The surface of SsrA-binding protein that this binder covered runs from an N-terminal strand, across a short, positively charged helix and the loop after it, to a loop rich in aromatic residues. The binder was a 67-residue miniprotein. Nothing here was measured experimentally: the structures and the effects on binding were all computed.

Target sequence: MKKERRKIVTENKKARFNYFIIDEYEAGMVLLGTEVKSLRIGRGHLKDSYARIRKGEVFVHQMHIGPYPFAYHENHEPLRTRKLLLHKHEIKRLIGKINEKGLALIPLRIYFKEGKAKMSLGLAKGKRSYDKRESIRRQDEKRDMERERKGM

Starting binder: QDGEDLSIDEIEKLIKKLFSKEDDAEEFHLFLQDRFGEIDDDGNFVIPITREELFELYEKFLEERNQ

The predicted pose of the binder on its target:
């Protein structure tokens, strides 16, 4: 049997280097017509994007959807804040996890599934703090060993 | 020699010149995208084809539509 087909628009490549991804959720998006057209031709970008929960709803910020190049008239604002569509039970679960553990919601990729634009939304813990402390510790240990070797 | 690959912006500009109707321009873009579309190391969508290849594919696209 054929597997479910996804057409990837873009991926947040830096997310995998900056975060440990704990869970992923498939979200819908409330989009304008030109935004859908732009995503269909690959004009989405997730660098520096993030999601927030406000009053039980999930919004993505700094998700760039480039202007639709073939339109003659109105276009959308590229960095417009957009509502994400998740099941109510998923939102409740996220609220609990975000508040309790200080985790972040990071867009991981945008894709089309059965003709509808979807986002993989990651529940993520920042490597930056852990990775930064470990990197500094390892660098300090390396410098200390080099000083002892050369100083002798 | 082989010519350099076009950027996405260059491809879209050329497509816009080749087609007067928005829907035709989008259809050709999708034709290219389905066959050659990639995601680069920075997460950007690209269609790594040259100008010469774009025009060859344009001719093929028109032939397929006329069939």
């Amino acid at each position: 049997m054929k597997k479910e087909r996804r057409k990837i628009v873009t991926e947040n490549k830096k997310a995998r280097f900056n975060y440990f991804i704990i869970d992923e959720y498939e979200a819908g998006m409330v989009l304008l017509g030109t935004e859908v057209k732009s995503l269909r031709i690959g004009r989405g970008h997730l660098k520096d994007s993030y999601a927030r929960i406000r009053k039980g709803e999930v919004f993505v910020h700094q998700m760039h959807i480039g202007p639709y190049p073939f339109a003659y008239h109105e276009n959308h604002e590229p960095l417009r804040t957009r509502k994400l569509l998740l099941h109510k039970h998923e939102i409740k679960r996220l609220i609990g996890k975000i508040n309790e553990k200080g985790l972040a919601l990071i867009p991981l990729r945008i894709y089309f599934k059965e003709g509808k634009a979807k986002m993989s939304l990651g529940l993520a813990k920042g490597k930056r703090s852990y990775d930064k402390r470990e990197s500094i510790r390892r660098q300090d240990e390396k410098r200390d060993m080099e000083r002892e070797r050369k100083g002798m | 020699q082989d010519g350099e690959d076009l950027s996405i912006d260059e491809i879209e500009k050329l497509i816009k010149k080749l087609f007067s109707k928005e829907d035709d321009a989008e259809e050709f873009h999708l034709f290219l995208q389905d066959r050659f579309g990639e995601i680069d190391d920075d997460g950007n969508f690209v269609i790594p084809i040259t100008r010469e290849e774009l025009f060859e594919l344009y001719e093929k696209f028109l032939e397929e539509r006329n069939q």

In the starting model, binder helices 1 and 2 surrounded the target's F70, while their acidic side chains paired with the target's R43 and K37. The binder's strands lay against target residues T10, I41, G42 and H45. Each candidate was made from the best design so far and compared with it, and all replacements were in the binder.

## Candidate 1: E26F and G43R

Together, E26F and G43R were disfavored by the calculation. In helix 2, the binder's E26 had formed a salt bridge with target K37 and a hydrogen bond with target Y68. In strand 2, the backbone of binder G43 had hydrogen-bonded to target T10. Phenylalanine cannot make glutamate's polar bonds, and arginine restricts the backbone more than glycine, but the candidate could not be placed reliably, so the cause stayed open.

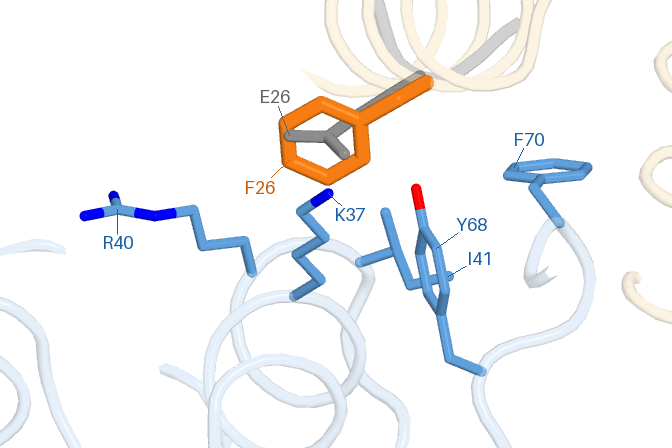
E26F, with the old side chain in gray, the new one in orange, and target K37, R40, I41, Y68 and F70 in blue. Throughout, dashed lines are the polar contacts of just the one model drawn; only those that persist from model to model count as bonds in the text.

## Candidate 2: D9W and D42H

The calculation disfavored D9W combined with D42H. Binder D9, in helix 1, had paired with target R43, whereas the binder's loop residue D42 only grazed target K13 and H45. Removing negative charge near a basic surface may have hurt, though the new binding geometry was too uncertain to tell.

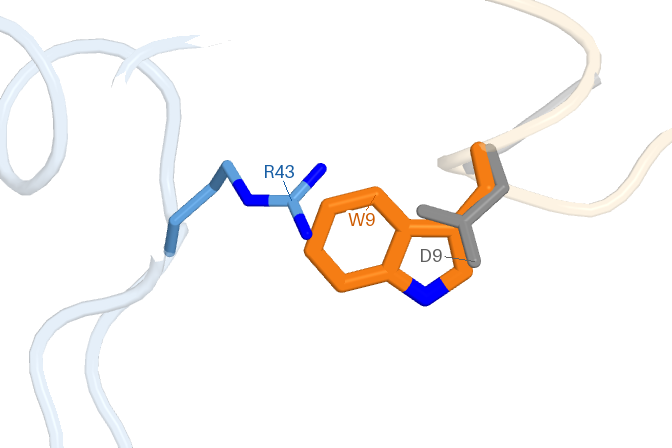
D9W beside target R43, with the variant superimposed on the earlier design's pose.

## Candidate 3: I15V and D41Y

I15V with D41Y was also disfavored. Binder I15, in helix 1, had rested against target F70, and binder D41, in a loop, had little contact beyond brushing target K13. The shorter valine might cover the aromatic ring less well, but there was no dependable model of the complex in which to check.

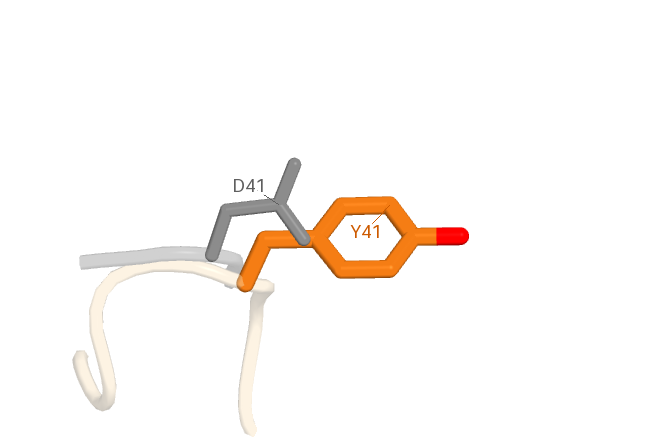
D41Y, with no target residue near enough to be drawn.

## Candidate 4: Q33I

On its own, Q33I was disfavored by the calculation. This helix 2 glutamine had hydrogen-bonded to the backbone of target R40 and leaned on target I41. Isoleucine has no amide for that bond, which may have mattered in the starting design. Its own contacts could not be assigned with confidence.

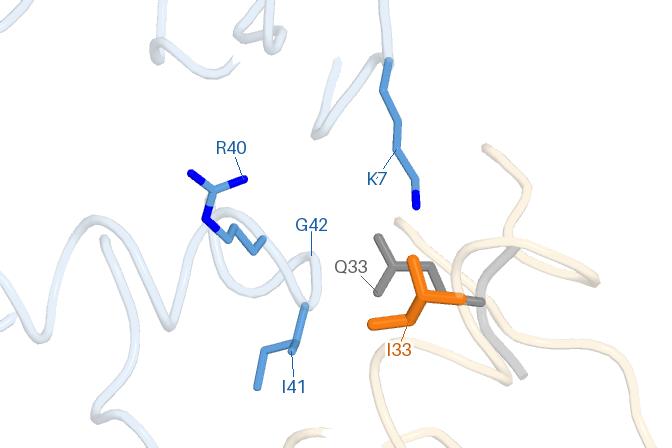
Q33I near target K7, R40, I41 and G42.

## Candidate 5: E22T and D23T

Two neighboring replacements in helix 2, E22T and D23T, were disfavored. Binder E22 had made a salt bridge with target K37 and lain against target Y68 and F70, while binder D23 had no lasting contact. Threonine lacks glutamate's charge and reach, making position 22 the likelier cause, although no trustworthy placement emerged.

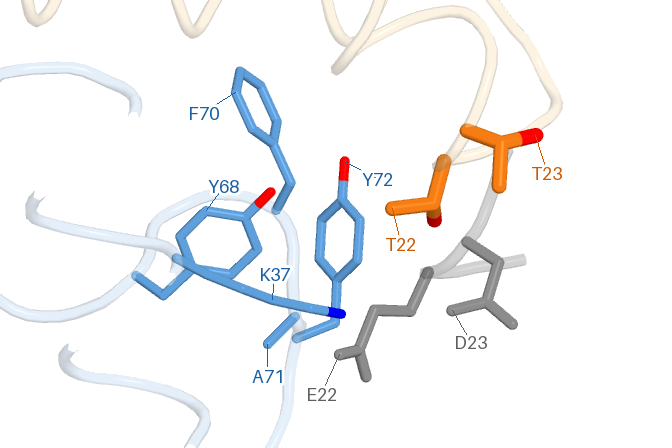
E22T and D23T with target K37, Y68, F70, A71 and Y72.

## Candidate 6: E26F

E26F alone left the calculation essentially indifferent, and it was not kept. The ring gave up glutamate's salt bridge and hydrogen bond for packing against target K37, R40, I41 and Y68. Elsewhere, packing was lost between binder E12 and target R43, and between binder Q33 and target I41. Gains and losses seemed to cancel, which suggested that G43R had contributed to the result of candidate 1.

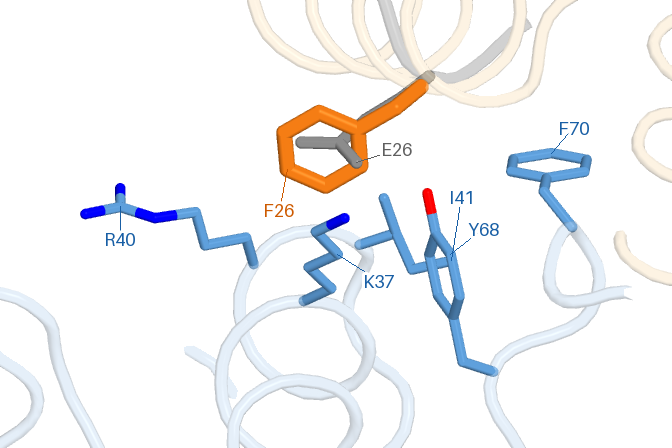
E26F among target K37, R40, I41, Y68 and F70.

## Candidate 7: L30H and D40I

Pairing L30H with D40I gave a disfavored candidate, so the starting binder remained the best design so far. Binder L30, in helix 2, had sat against target R40, and binder D40, in strand 1, had marginal contact with target K13. Histidine may suit the hydrocarbon stem of an arginine less well than leucine does, but the modelled arrangement was too doubtful to show it.

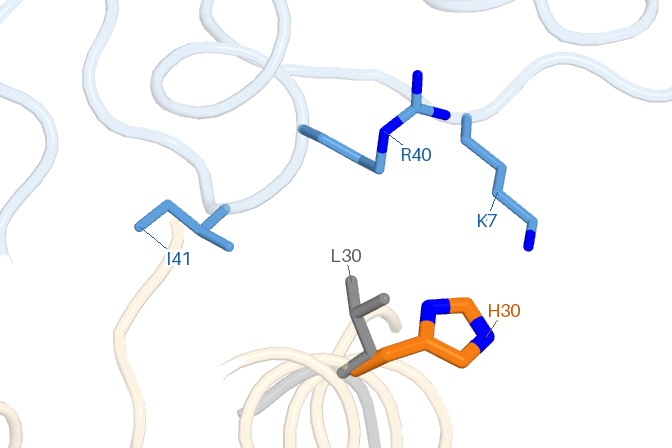
L30H near target K7, R40 and I41, with the variant overlaid on the earlier design's pose.

## Candidate 8: I39L and N44Q

The calculation strongly favored I39L with N44Q, and both were carried forward. In strand 1, binder I39 had touched target T10, whereas leucine spread across target I8, T10 and E11. In strand 2, glutamine kept asparagine's hydrogen bond and packing with target H45. Binder G43 also gained a backbone-to-backbone hydrogen bond with target E11. These conservative changes of shape and length apparently seated the binder's strands better against the target's strand, though neither was tested alone.

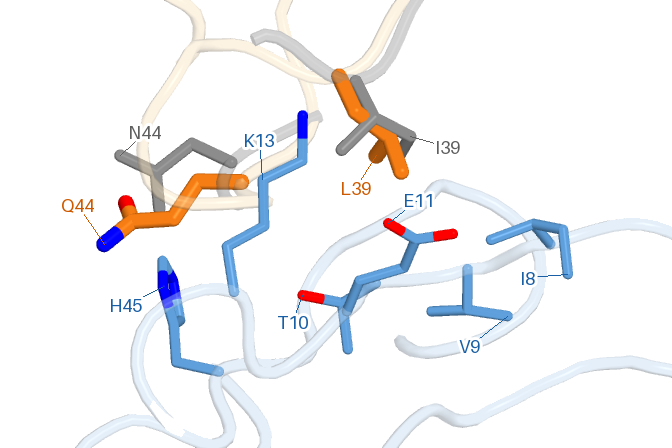
I39L and N44Q with target I8, V9, T10, E11, K13 and H45.

## Candidate 9: E12V

E12V was favored and joined the best design so far. This helix 1 glutamate had formed a salt bridge with target R43 while also touching target P69 and F70. Valine kept only the proline and phenylalanine contacts. A compact nonpolar side chain probably suited those rings better, since a salt bridge does not always repay the cost of stripping water from a charge.

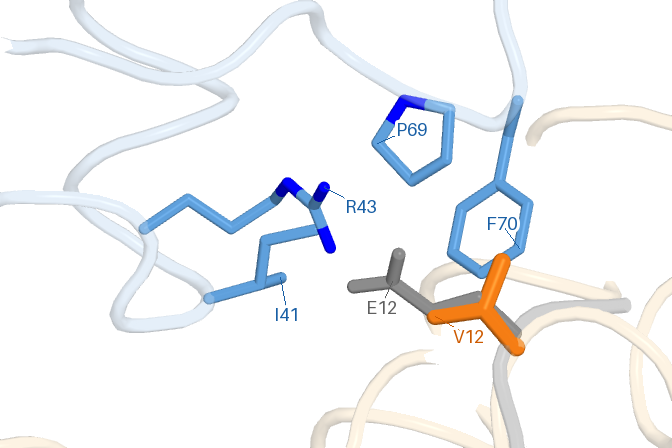
E12V beside target I41, R43, P69 and F70.

## Candidate 10: Q33T and D42N

Q33T plus D42N was strongly disfavored by the calculation. Binder Q33 had still bonded to the backbone of target R40 and touched target I41, while binder D42 only skimmed target E11 and K13. Threonine is shorter than glutamine and less comfortable in a helix, and asparagine removed a negative charge. Without a reliable bound structure, the size of the setback went unexplained.

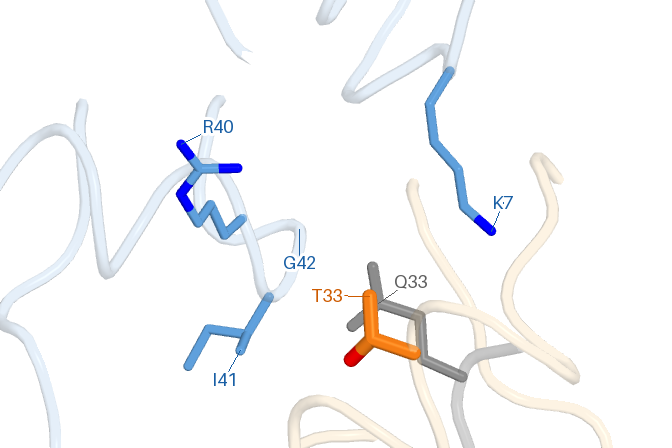
Q33T near target K7, R40, I41 and G42.

## Candidate 11: E26F and F45M

E26F, this time with F45M, was favored, and both replacements were kept. Binder F26 again traded polar bonds for a broad contact with target K37, R40, I41 and Y68. In strand 2, methionine lay against target G42 as phenylalanine had. Binder Q44 gained a hydrogen bond to target T10, and binder D9 lost its salt bridge with target R43. Since E26F had been neutral earlier, the benefit could have come from F45M, the combination or the changed background.

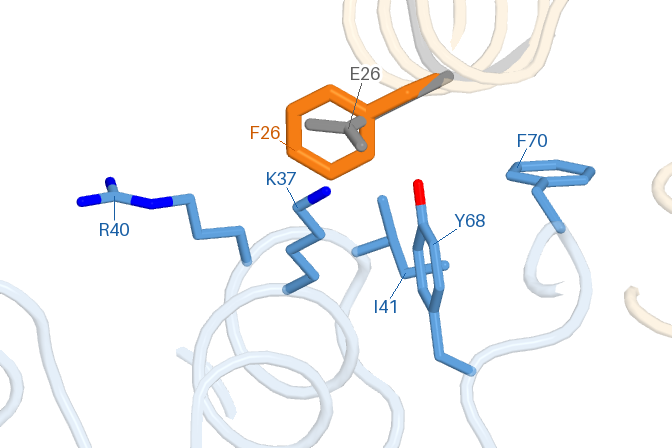
E26F with target K37, R40, I41, Y68 and F70.

## Candidate 12: I8M and Q33I

The calculation favored I8M with Q33I, making this the best design so far. Binder position 8, in helix 1, went from faint contact with target R43 to faint contact with target I41. Binder I33 stayed against target I41 but lost the bond to the target's R40 backbone. Meanwhile, binder M45 reached target V9, and binder Q44 lost its bond to target T10. Q33I had been disfavored in the starting design, so either the remodelled interface accommodated it or I8M compensated.

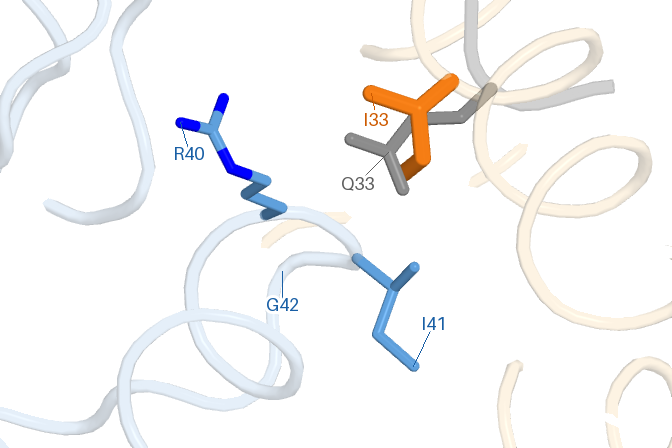
Q33I beside target R40, I41 and G42.

## Candidate 13: I33V

I33V was neither favored nor disfavored, so isoleucine stayed. Both side chains rested on target I41, suggesting that isoleucine's extra carbon added little.

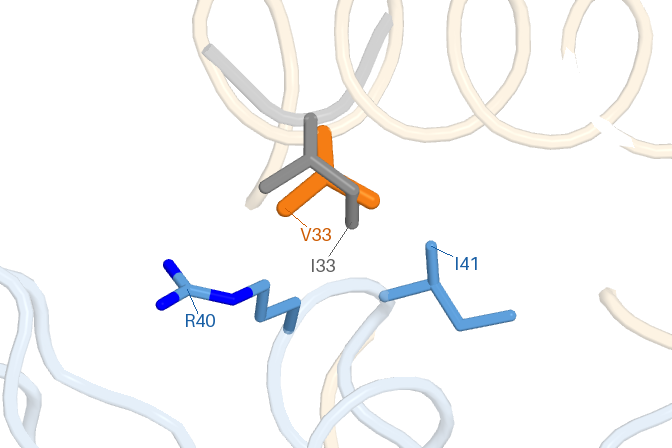
I33V next to target R40 and I41.

## Candidate 14: F26Q and I33N

Introducing F26Q and I33N into helix 2 was disfavored by the calculation. Binder Q26 hydrogen-bonded to target Y68 and the backbone of target K37, but of the ring's broad packing it kept only that with the tyrosine. Binder N33 still touched target I41 and bonded to its backbone, while binder E22 lost its hydrogen bond to target Y68. The new polar bonds seemingly did not make up for the lost nonpolar coverage.

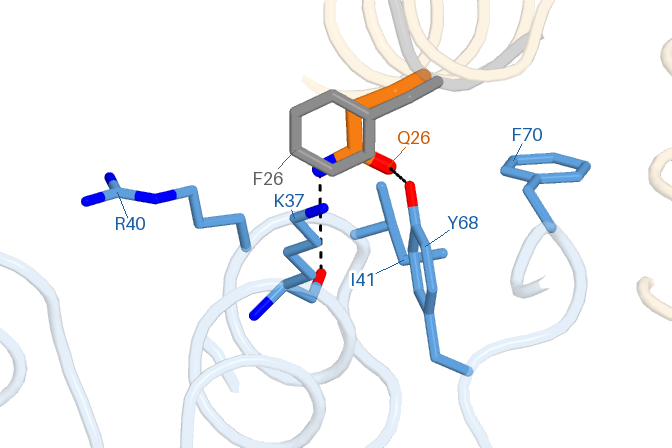
F26Q among target K37, R40, I41, Y68 and F70.

## Candidate 15: V12E and Q44N

V12E and Q44N, both returns to starting residues, were disfavored. Binder E12 recovered its salt bridge with target R43 and still touched target P69, and binder N44 engaged target H45 much as glutamine had. The contacts alone did not explain the result, but it agreed with the preference for valine in candidate 9.

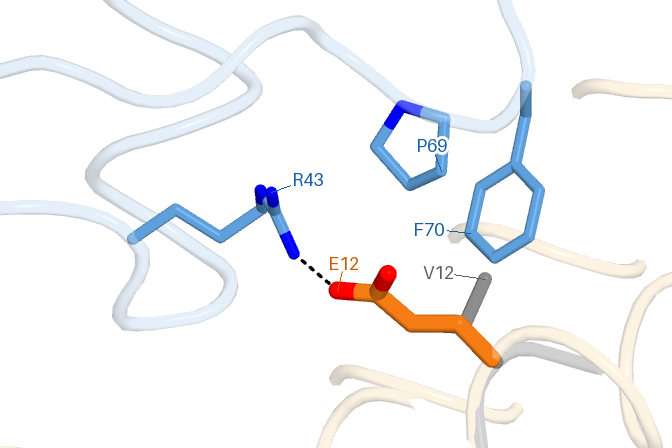
V12E with target R43, P69 and F70.

## Candidate 16: D9W and K16V

The calculation disfavored the helix 1 pair D9W and K16V. In the best design so far, binder D9 was again paired with target R43, whereas tryptophan found no stable partner. Binder K16 had hydrogen-bonded to the backbone of target P69 and lain along target P69 and F70; valine kept only the phenylalanine contact. Either loss could have been responsible.

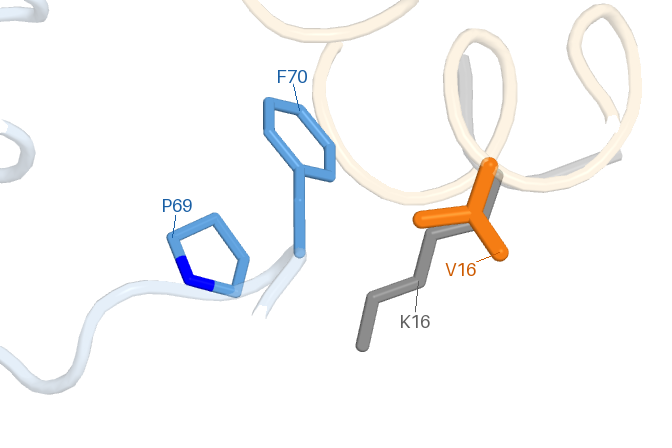
K16V beside target P69 and F70.

## The resulting design

The best design overall was candidate 12, carrying I8M, E12V, E26F, Q33I, I39L, N44Q and F45M. The calculation strongly favored it over the start, and its interface was predicted with confidence.

Final binder: QDGEDLSMDEIVKLIKKLFSKEDDAFEFHLFLIDRFGELDDDGQMVIPITREELFELYEKFLEERNQ

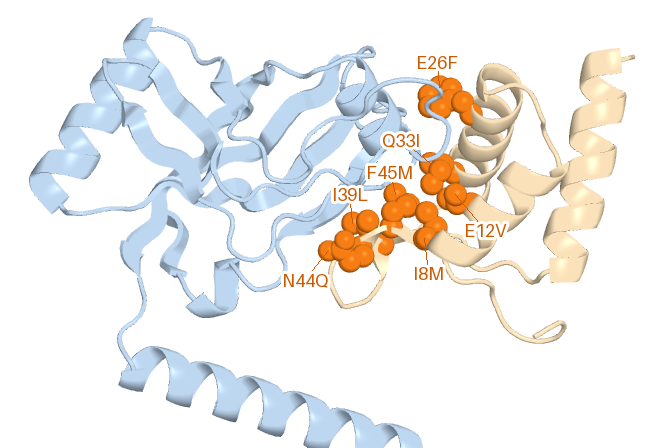
The whole final complex, with the target in pale blue, the binder in pale orange and the side chains that differ from the start as orange spheres.

The predictions favored a binder that enclosed the target's F70 with I15, K16, E22, A25 and H29, and set a small nonpolar V12 against target P69. Over the target's helix they favored nonpolar coverage from binder F26, L30 and either isoleucine or valine at 33, although F26 and I33 were accepted only with other changes. The largest gain came along the target's strand and H45, from binder L39 and Q44 together, with binder G43 supplying backbone hydrogen bonds. Binder M45 later added contact with target V9.

Around this core, the favored design kept acidic D9, E22 and D34 opposite target R43, K37 and K7, respectively. The predictions argued against a charge at binder position 12 and against polar amides at 26 and 33 together. With less certainty, since these came in pairs, they also argued against tryptophan at 9, shorter side chains at 15, 16 and 22, histidine at 30, threonine at 33 and arginine at 43.